# Nanobody variants against a VRR-NUC domain-containing protein

Target, a VRR-NUC domain-containing protein: MIRQYLAVRGIESVHVPNGAVLAGDSKARGQQMNTLKGQGLKLGFPDLIAFAPKGQIGFIEVKSESGRVSDDQKACHEWLIVLGHKVSVCRSIEDVAETLEAWGWA

Starting nanobody, numbered sequentially along the chain: QLQLVESGGGLVQAGGSMRLSCAASGSISGRLMGWHRQAPGKQRELVAAILGGDTYYDDSVKGRFTISRDNTKNTVYLQMNSLKVEDTAVYYCARVKESPPMEIYWGQGTQVTVSS

Folding the sequences together gives this model.
């Protein structure tokens, strides 16, 4: 489990609850989504926020081996990166290890 | 591999205008493109970015710089007006790499020098 691996490496992590449960027909769900976006919901935000010593923060999108990165996720990731934040997509513990090395956290 | 080639830099007097271009060797459609700059002795900083209809500008350049793109020519532009001496820097075109770990892919840079 990725969060357990991070914990062994001394990295705290928080799971971001990205899903919203919307009710009703298509129109009602659209109105609920618009309301949530007005309150600060960001579509495609990464699954995990990782906290390393010395105030280091990174964002990790967790995917199964076959899972696709959605357009909303790609857009959010690209904005975060261009703003100077660390983002990676990880499908395995090996991906996490490579990510930590690239970020200089290993 | 994607190549980013900046052009349009040079010497300009304060108050003047200049347009930078960034030609990409592959499609930029659907991708975030950005301009960063690095002044002597300073860290590289984000100046402007564009994805679709959404744009970002650093506060120091808002109202003076405009980022735009032409997807059919795979080219990104930075129109710089009302230039100031503090805008002097090497300007880099930027794109986020697609594969993990995601990092910024840089062009070689183009020098902009603003004289008083």

All structures and binding outcomes here are computed, and none has been measured.

## Side chains across the three CDR loops

Design 1, L51F+P100W, is inferior by the score to the starting nanobody, which serves as the reference until a superior design replaces it. In CDR2, Leu51 rests against target Ala75 and Trp79, while Pro100 in CDR3 only grazes target Ser88 and Val89. With both aromatic replacements, the nanobody cannot be placed reliably, and either mutation could be responsible.

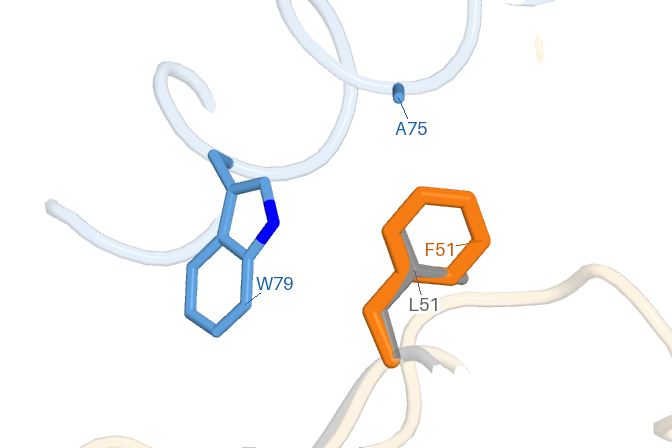
L51F is overlaid on the reference pose near target Ala75 and Trp79, with the old side chain gray, the new one orange and target residues blue. In every panel, a dashed line is a polar contact in that particular model; the description keeps to bonds found in a majority of the models.

Design 2 makes L32W+V96K and is also inferior. Leu32 in CDR1 forms a backbone hydrogen bond to target Glu78 and lies against Glu78, Trp79 and Val82. Val96 in CDR3 meets target Glu78 and Ile81. The variant has no dependable pose. Bulk at 32 or charge at 96 may disturb the fit against this helix, even though lysine could in principle pair with glutamate.

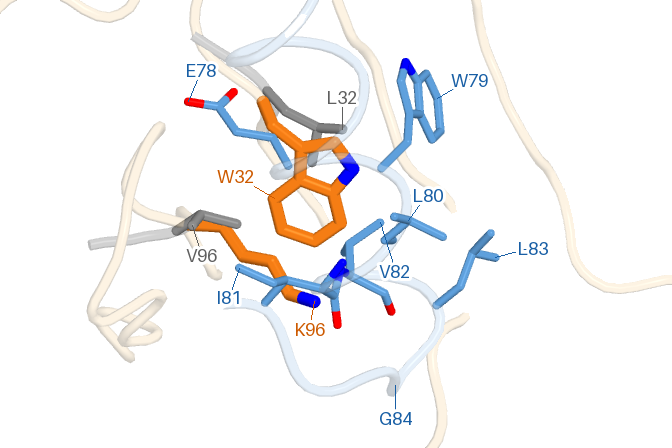
L32W+V96K is overlaid on the reference pose beside target residues Glu78 through Gly84.

With R31E alone, design 3 is inferior by the score. Arg31 in CDR1 forms a salt bridge with target Glu78. Glutamate would turn that attraction into repulsion, which may explain why no convincing binding mode emerges.

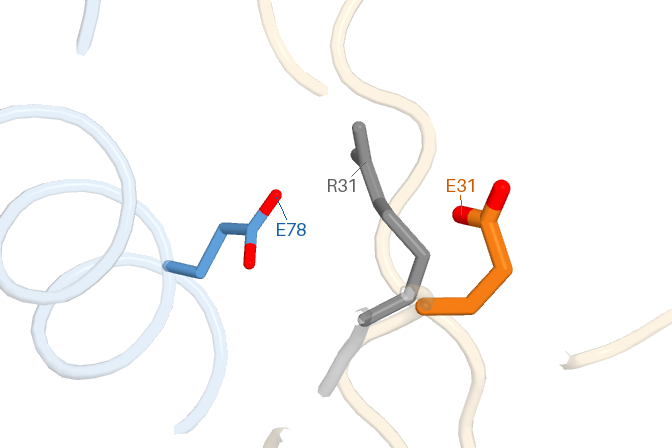
R31E is shown with target Glu78.

Design 4, R31N, is likewise inferior to the reference. Asparagine avoids the repulsion, but it is short and neutral and cannot form the salt bridge to target Glu78. The pose is again uncertain, suggesting that losing the bridge is costly when nothing compensates.

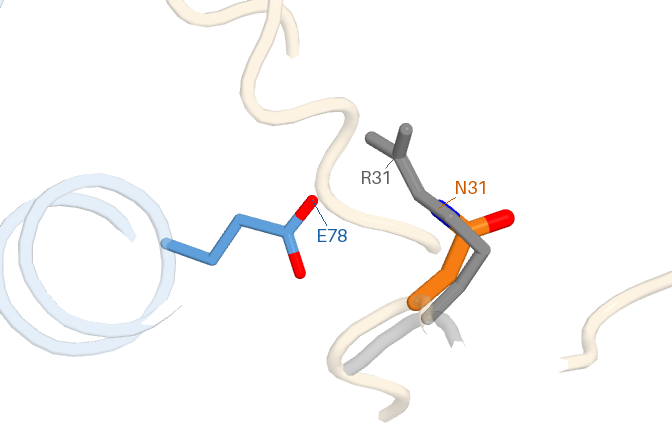
R31N is overlaid on the reference pose next to target Glu78.

M102W makes design 5 inferior by the score. The flexible Met102 of CDR3 lies against target His77 and Ile81. Tryptophan is also hydrophobic, but its rigid double ring may be too large for this spot, and the complex is no longer predicted with confidence.

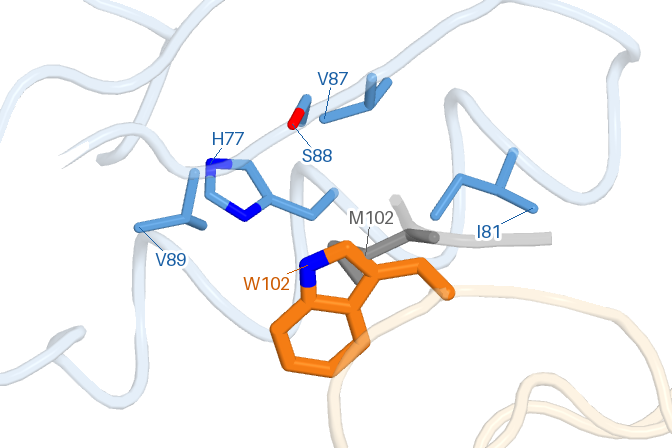
M102W is shown among target His77, Ile81, Val87, Ser88 and Val89.

Design 6 carries L51W and proves inferior. The fit of binder Leu51 against target Ala75 and Trp79 gives way to an uncertain pose. Room for a large ring seems limited here, a reading that also suits the phenylalanine in design 1.

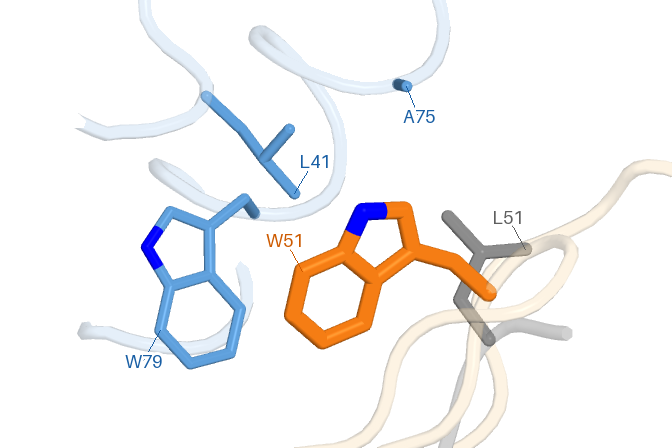
L51W is shown with target Leu41, Ala75 and Trp79.

Design 7, R31Y+M102L, is superior by the score and becomes the reference. Leu102 keeps methionine's contacts with target His77 and Ile81 and also reaches a target strand, touching Val87 and Ser88 and forming a backbone-to-backbone hydrogen bond with Val87. Its compact, branched side chain may let CDR3 settle against both helix and strand. Tyr31 gives up the salt bridge and leans on target Lys74, whose long aliphatic stem suits an aromatic ring.

Nearby, binder Gly30 gains a backbone hydrogen bond to target Lys74, and binder Pro101 meets target Ser88. There are possible costs, as binder Leu46 loses target Leu83 and binder Glu98 approaches the like-charged target Glu78. Because the mutations arrive together, neither can be credited alone.

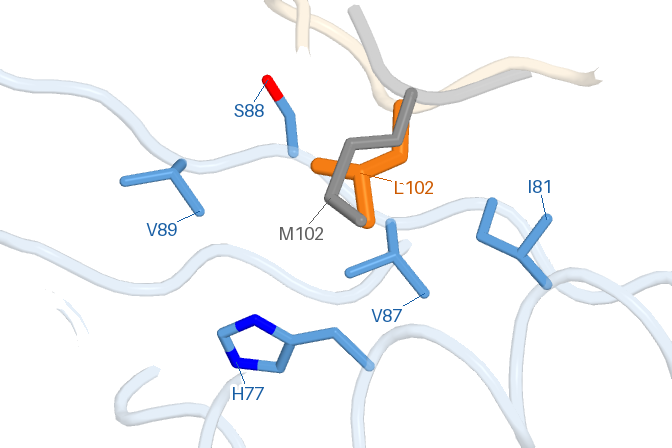
M102L is shown among target His77, Ile81, Val87, Ser88 and Val89.

## CDR1 and the CDR3 loop

Design 8 adds L32W+E103V and is far inferior to the new reference. Glu103 in CDR3 only brushes target Ile81 and Ala102, whereas binder Leu32 sits against target Glu78, Trp79 and Val82. No reliable pose remains. Crowding by Trp32, shared with design 2, is a plausible cause, though it is not isolated.

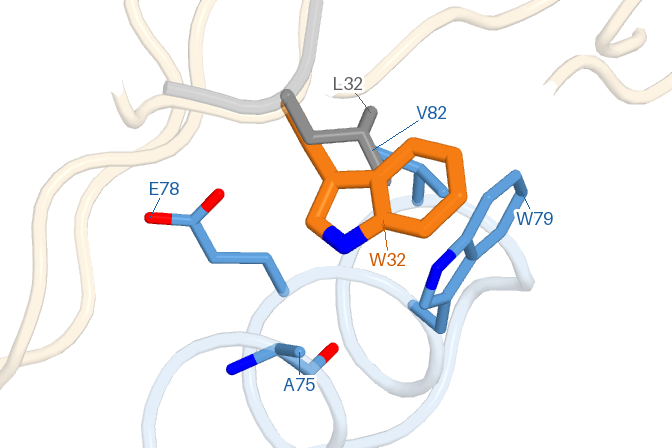
L32W is overlaid on the reference pose with target Ala75, Glu78, Trp79 and Val82.

S99G, in design 9, is superior by the score and is carried forward. Neither serine nor glycine at this CDR3 position holds a lasting contact with the target, and binder Tyr31 loses its contact with target Lys74. The contacts therefore do not explain the gain. Glycine may allow a backbone turn that is less favorable for serine.

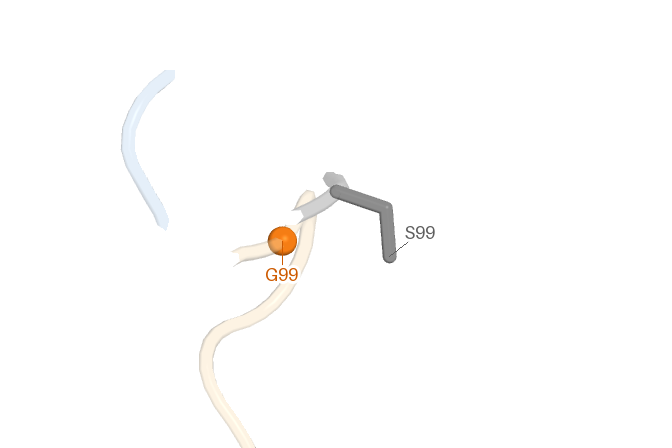
S99G is shown with no target residue near enough to draw.

Design 10 introduces E103T and is superior again, taking over as the reference. Glu103 skims target Ile81 and Ala102, and Thr103 skims only Ile81. Elsewhere, binder Tyr31 returns to target Lys74, and binder Leu51 picks up packing against target Trp79. The benefit may be indirect, through loop shape or the removal of a negative charge.

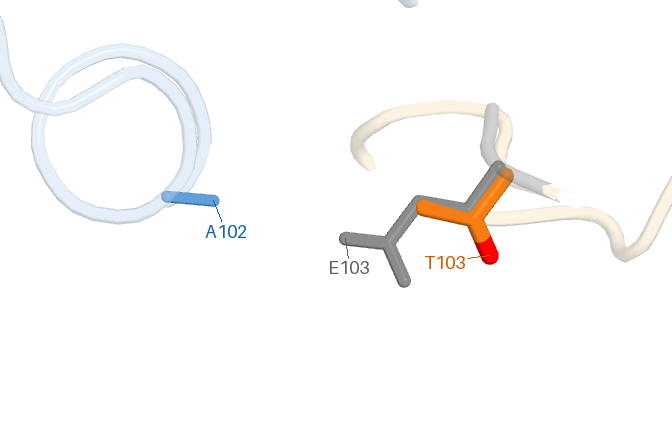
E103T is shown with target Ala102.

Y31D+L32W leaves design 11 far inferior by the score. In the reference, these CDR1 neighbors cover target Lys74, Glu78, Trp79 and Val82, but the variant cannot be positioned with confidence. Aspartate removes a ring and may bring negative charge near target Glu78, while tryptophan may crowd the helix. Their effects cannot be separated.

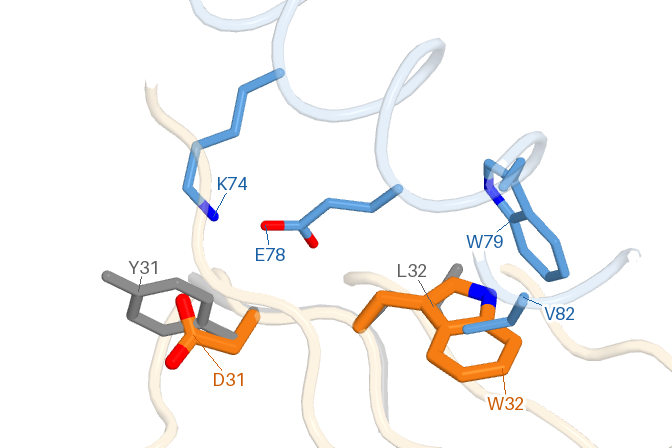
Y31D+L32W is overlaid on the reference pose with target Lys74, Glu78, Trp79 and Val82.

Design 12, L102D, is inferior by a wide margin. Binder Leu102 nestles among target His77, Ile81, Val87 and Ser88, and no credible pose survives its replacement. Aspartate has a similar branched shape, so the likely problem is the cost of burying a charge against a largely nonpolar patch.

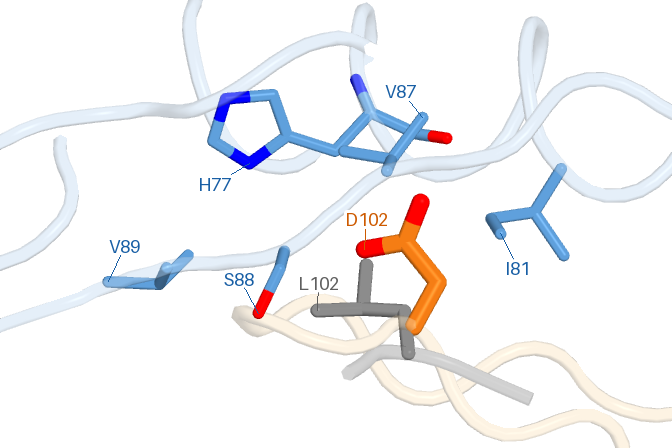
L102D is overlaid on the reference pose among target His77, Ile81, Val87, Ser88 and Val89.

## CDR2 beside target Trp79

With A49F, design 13 is far inferior to the reference. The methyl group of binder Ala49 sits directly against target Trp79. Although two aromatic rings can stack well, phenylalanine yields no trustworthy pose, probably because the target's ring already fills the available space.

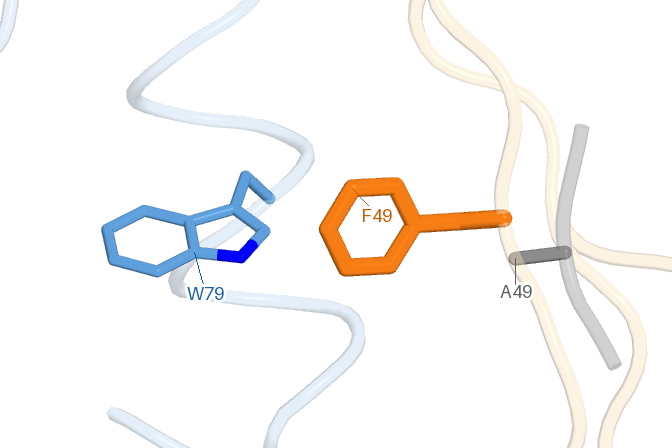
A49F is shown with target Trp79.

Design 14, T55I, is about level by the score, so the reference keeps Thr55. Threonine makes glancing contact with target Trp79, and isoleucine has no persistent partner. Extra hydrophobicity seems to offer little at the rim of the interface.

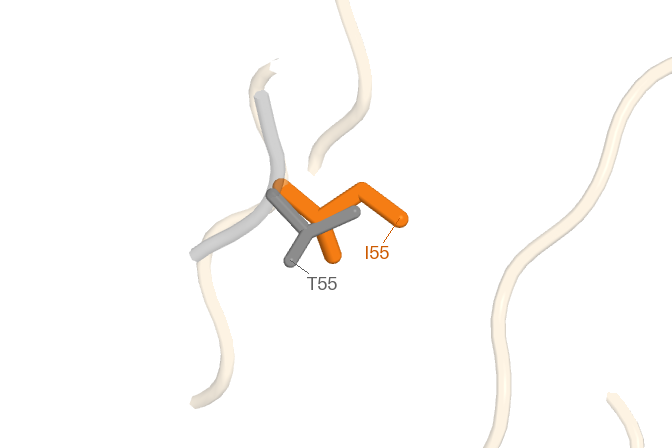
T55I is shown with no target residue near enough to draw.

D54I+T55R makes design 15 far inferior. Binder Asp54 and Thr55 each touch target Trp79 only lightly, yet the variant has no reliable placement. Such slight contacts do not account for the loss, which may instead reflect a change in the shape or charge of CDR2.

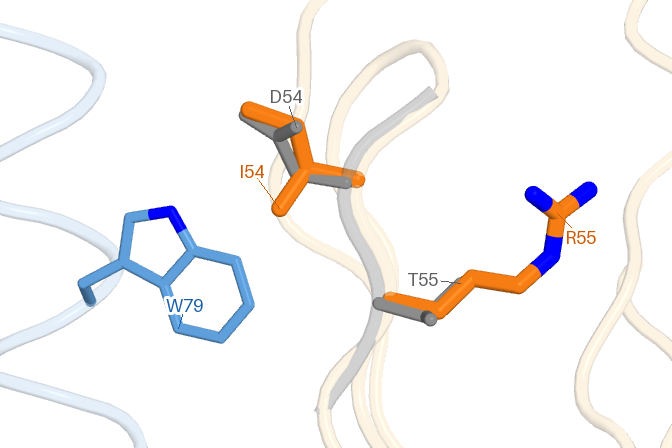
D54I+T55R is overlaid on the reference pose beside target Trp79.

## Along CDR3 and CDR2

Design 16 carries I104P and is far inferior by the score. At this CDR3 position, proline still contacts target Ile81 as isoleucine does, but binder Leu51 loses its packing against target Trp79. Proline restricts the backbone and removes an amide hydrogen, so it may shift how the nanobody sits while preserving the local contact.

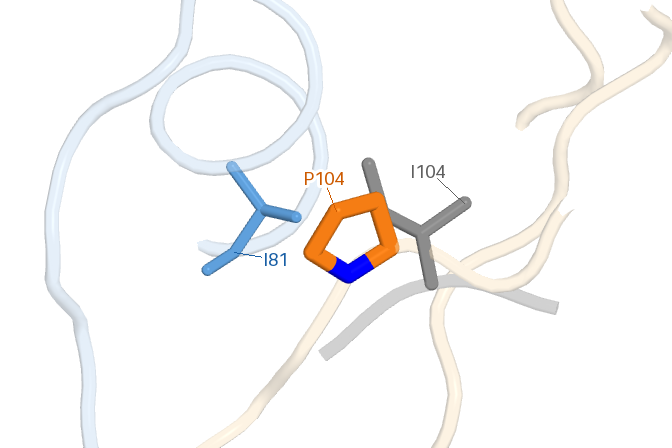
I104P is shown with target Ile81.

Design 17, D54Y+P101S, is also greatly inferior. Binder Asp54 hardly reaches target Trp79, whereas Pro101 in CDR3 fits against target Ser88, Thr99, Ala102 and Trp103. The variant's pose is unresolved. Serine would sacrifice proline's rigidity and nonpolar surface, but the tyrosine could also be responsible.

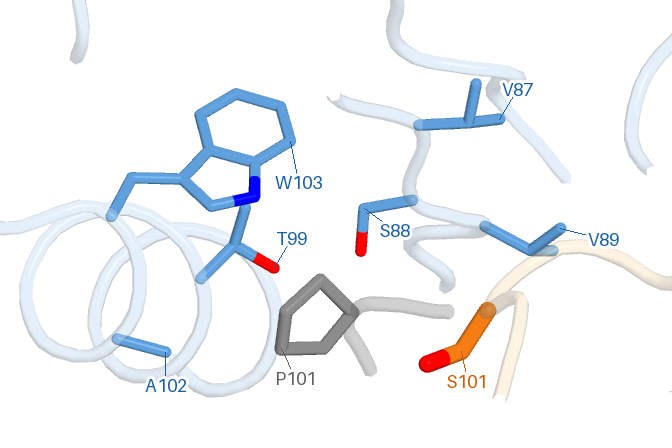
P101S is overlaid on the reference pose with target Val87, Ser88, Val89, Thr99, Ala102 and Trp103.

D54G alone renders design 18 far inferior by the score. No confident complex is predicted, a result that the faint contact of binder Asp54 with target Trp79 does not explain. Aspartate may support the CDR2 turn, which would fit all three designs that replace it.

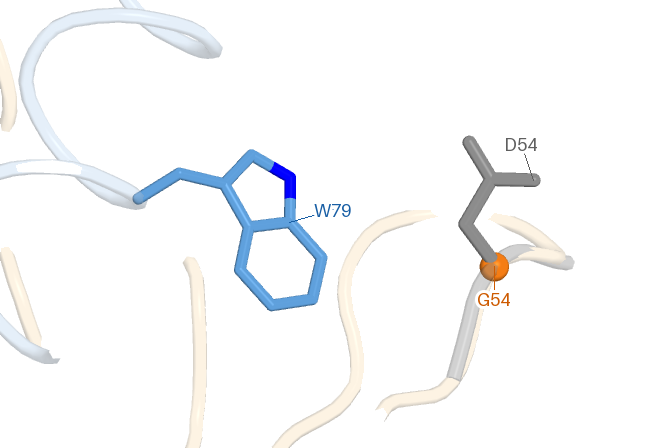
D54G is overlaid on the reference pose beside target Trp79.

## The whole interface

The best overall is design 10, which carries R31Y+S99G+M102L+E103T. It is far superior to the starting nanobody by the score, and its interface is predicted with moderate confidence.

Final sequence: QLQLVESGGGLVQAGGSMRLSCAASGSISGYLMGWHRQAPGKQRELVAAILGGDTYYDDSVKGRFTISRDNTKNTVYLQMNSLKVEDTAVYYCARVKEGPPLTIYWGQGTQVTVSS

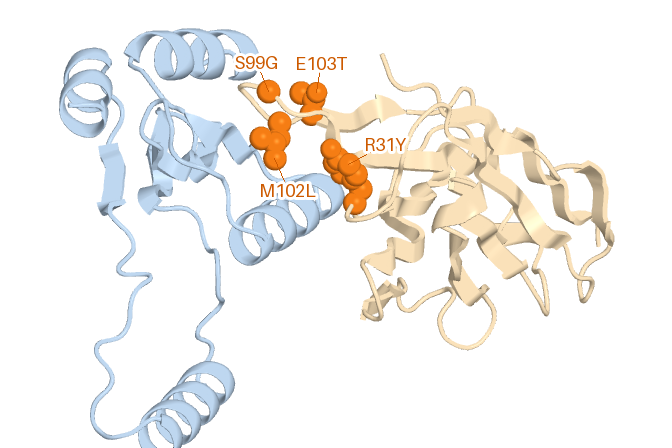
The final complex shows the target in pale blue and the binder in pale orange, with side chains that differ from the start as orange spheres.

The predictions favor a binder that covers the target helix from Lys74 to Val82 with mostly nonpolar side chains of closely matched size. Binder Leu32, Ala49, Leu51 and Tyr56 surround target Trp79, while binder Val96 and Ile104 meet target Ile81. In the framework, Leu46 contacts target Val82 and His36 hydrogen-bonds to its backbone. The CDR1 backbone adds hydrogen bonds to target Lys74 and Glu78.

In CDR3, the favored arrangement has leucine at 102 spanning helix and strand, with Pro101 and Pro100 extending to the target helix that carries Asp95 through Trp103. Tyrosine at binder position 31 is favored in combination with Leu102. Glycine at 99, threonine at 103 and aspartate at 54 are preferred despite little direct contact.

The predictions argue against large rings at binder positions 49, 51 and 102, and probably at 32, where tryptophan appears only alongside other mutations. They also disfavor negative charge at 31 or 102, asparagine at 31, proline at 104 and the replacement of Asp54.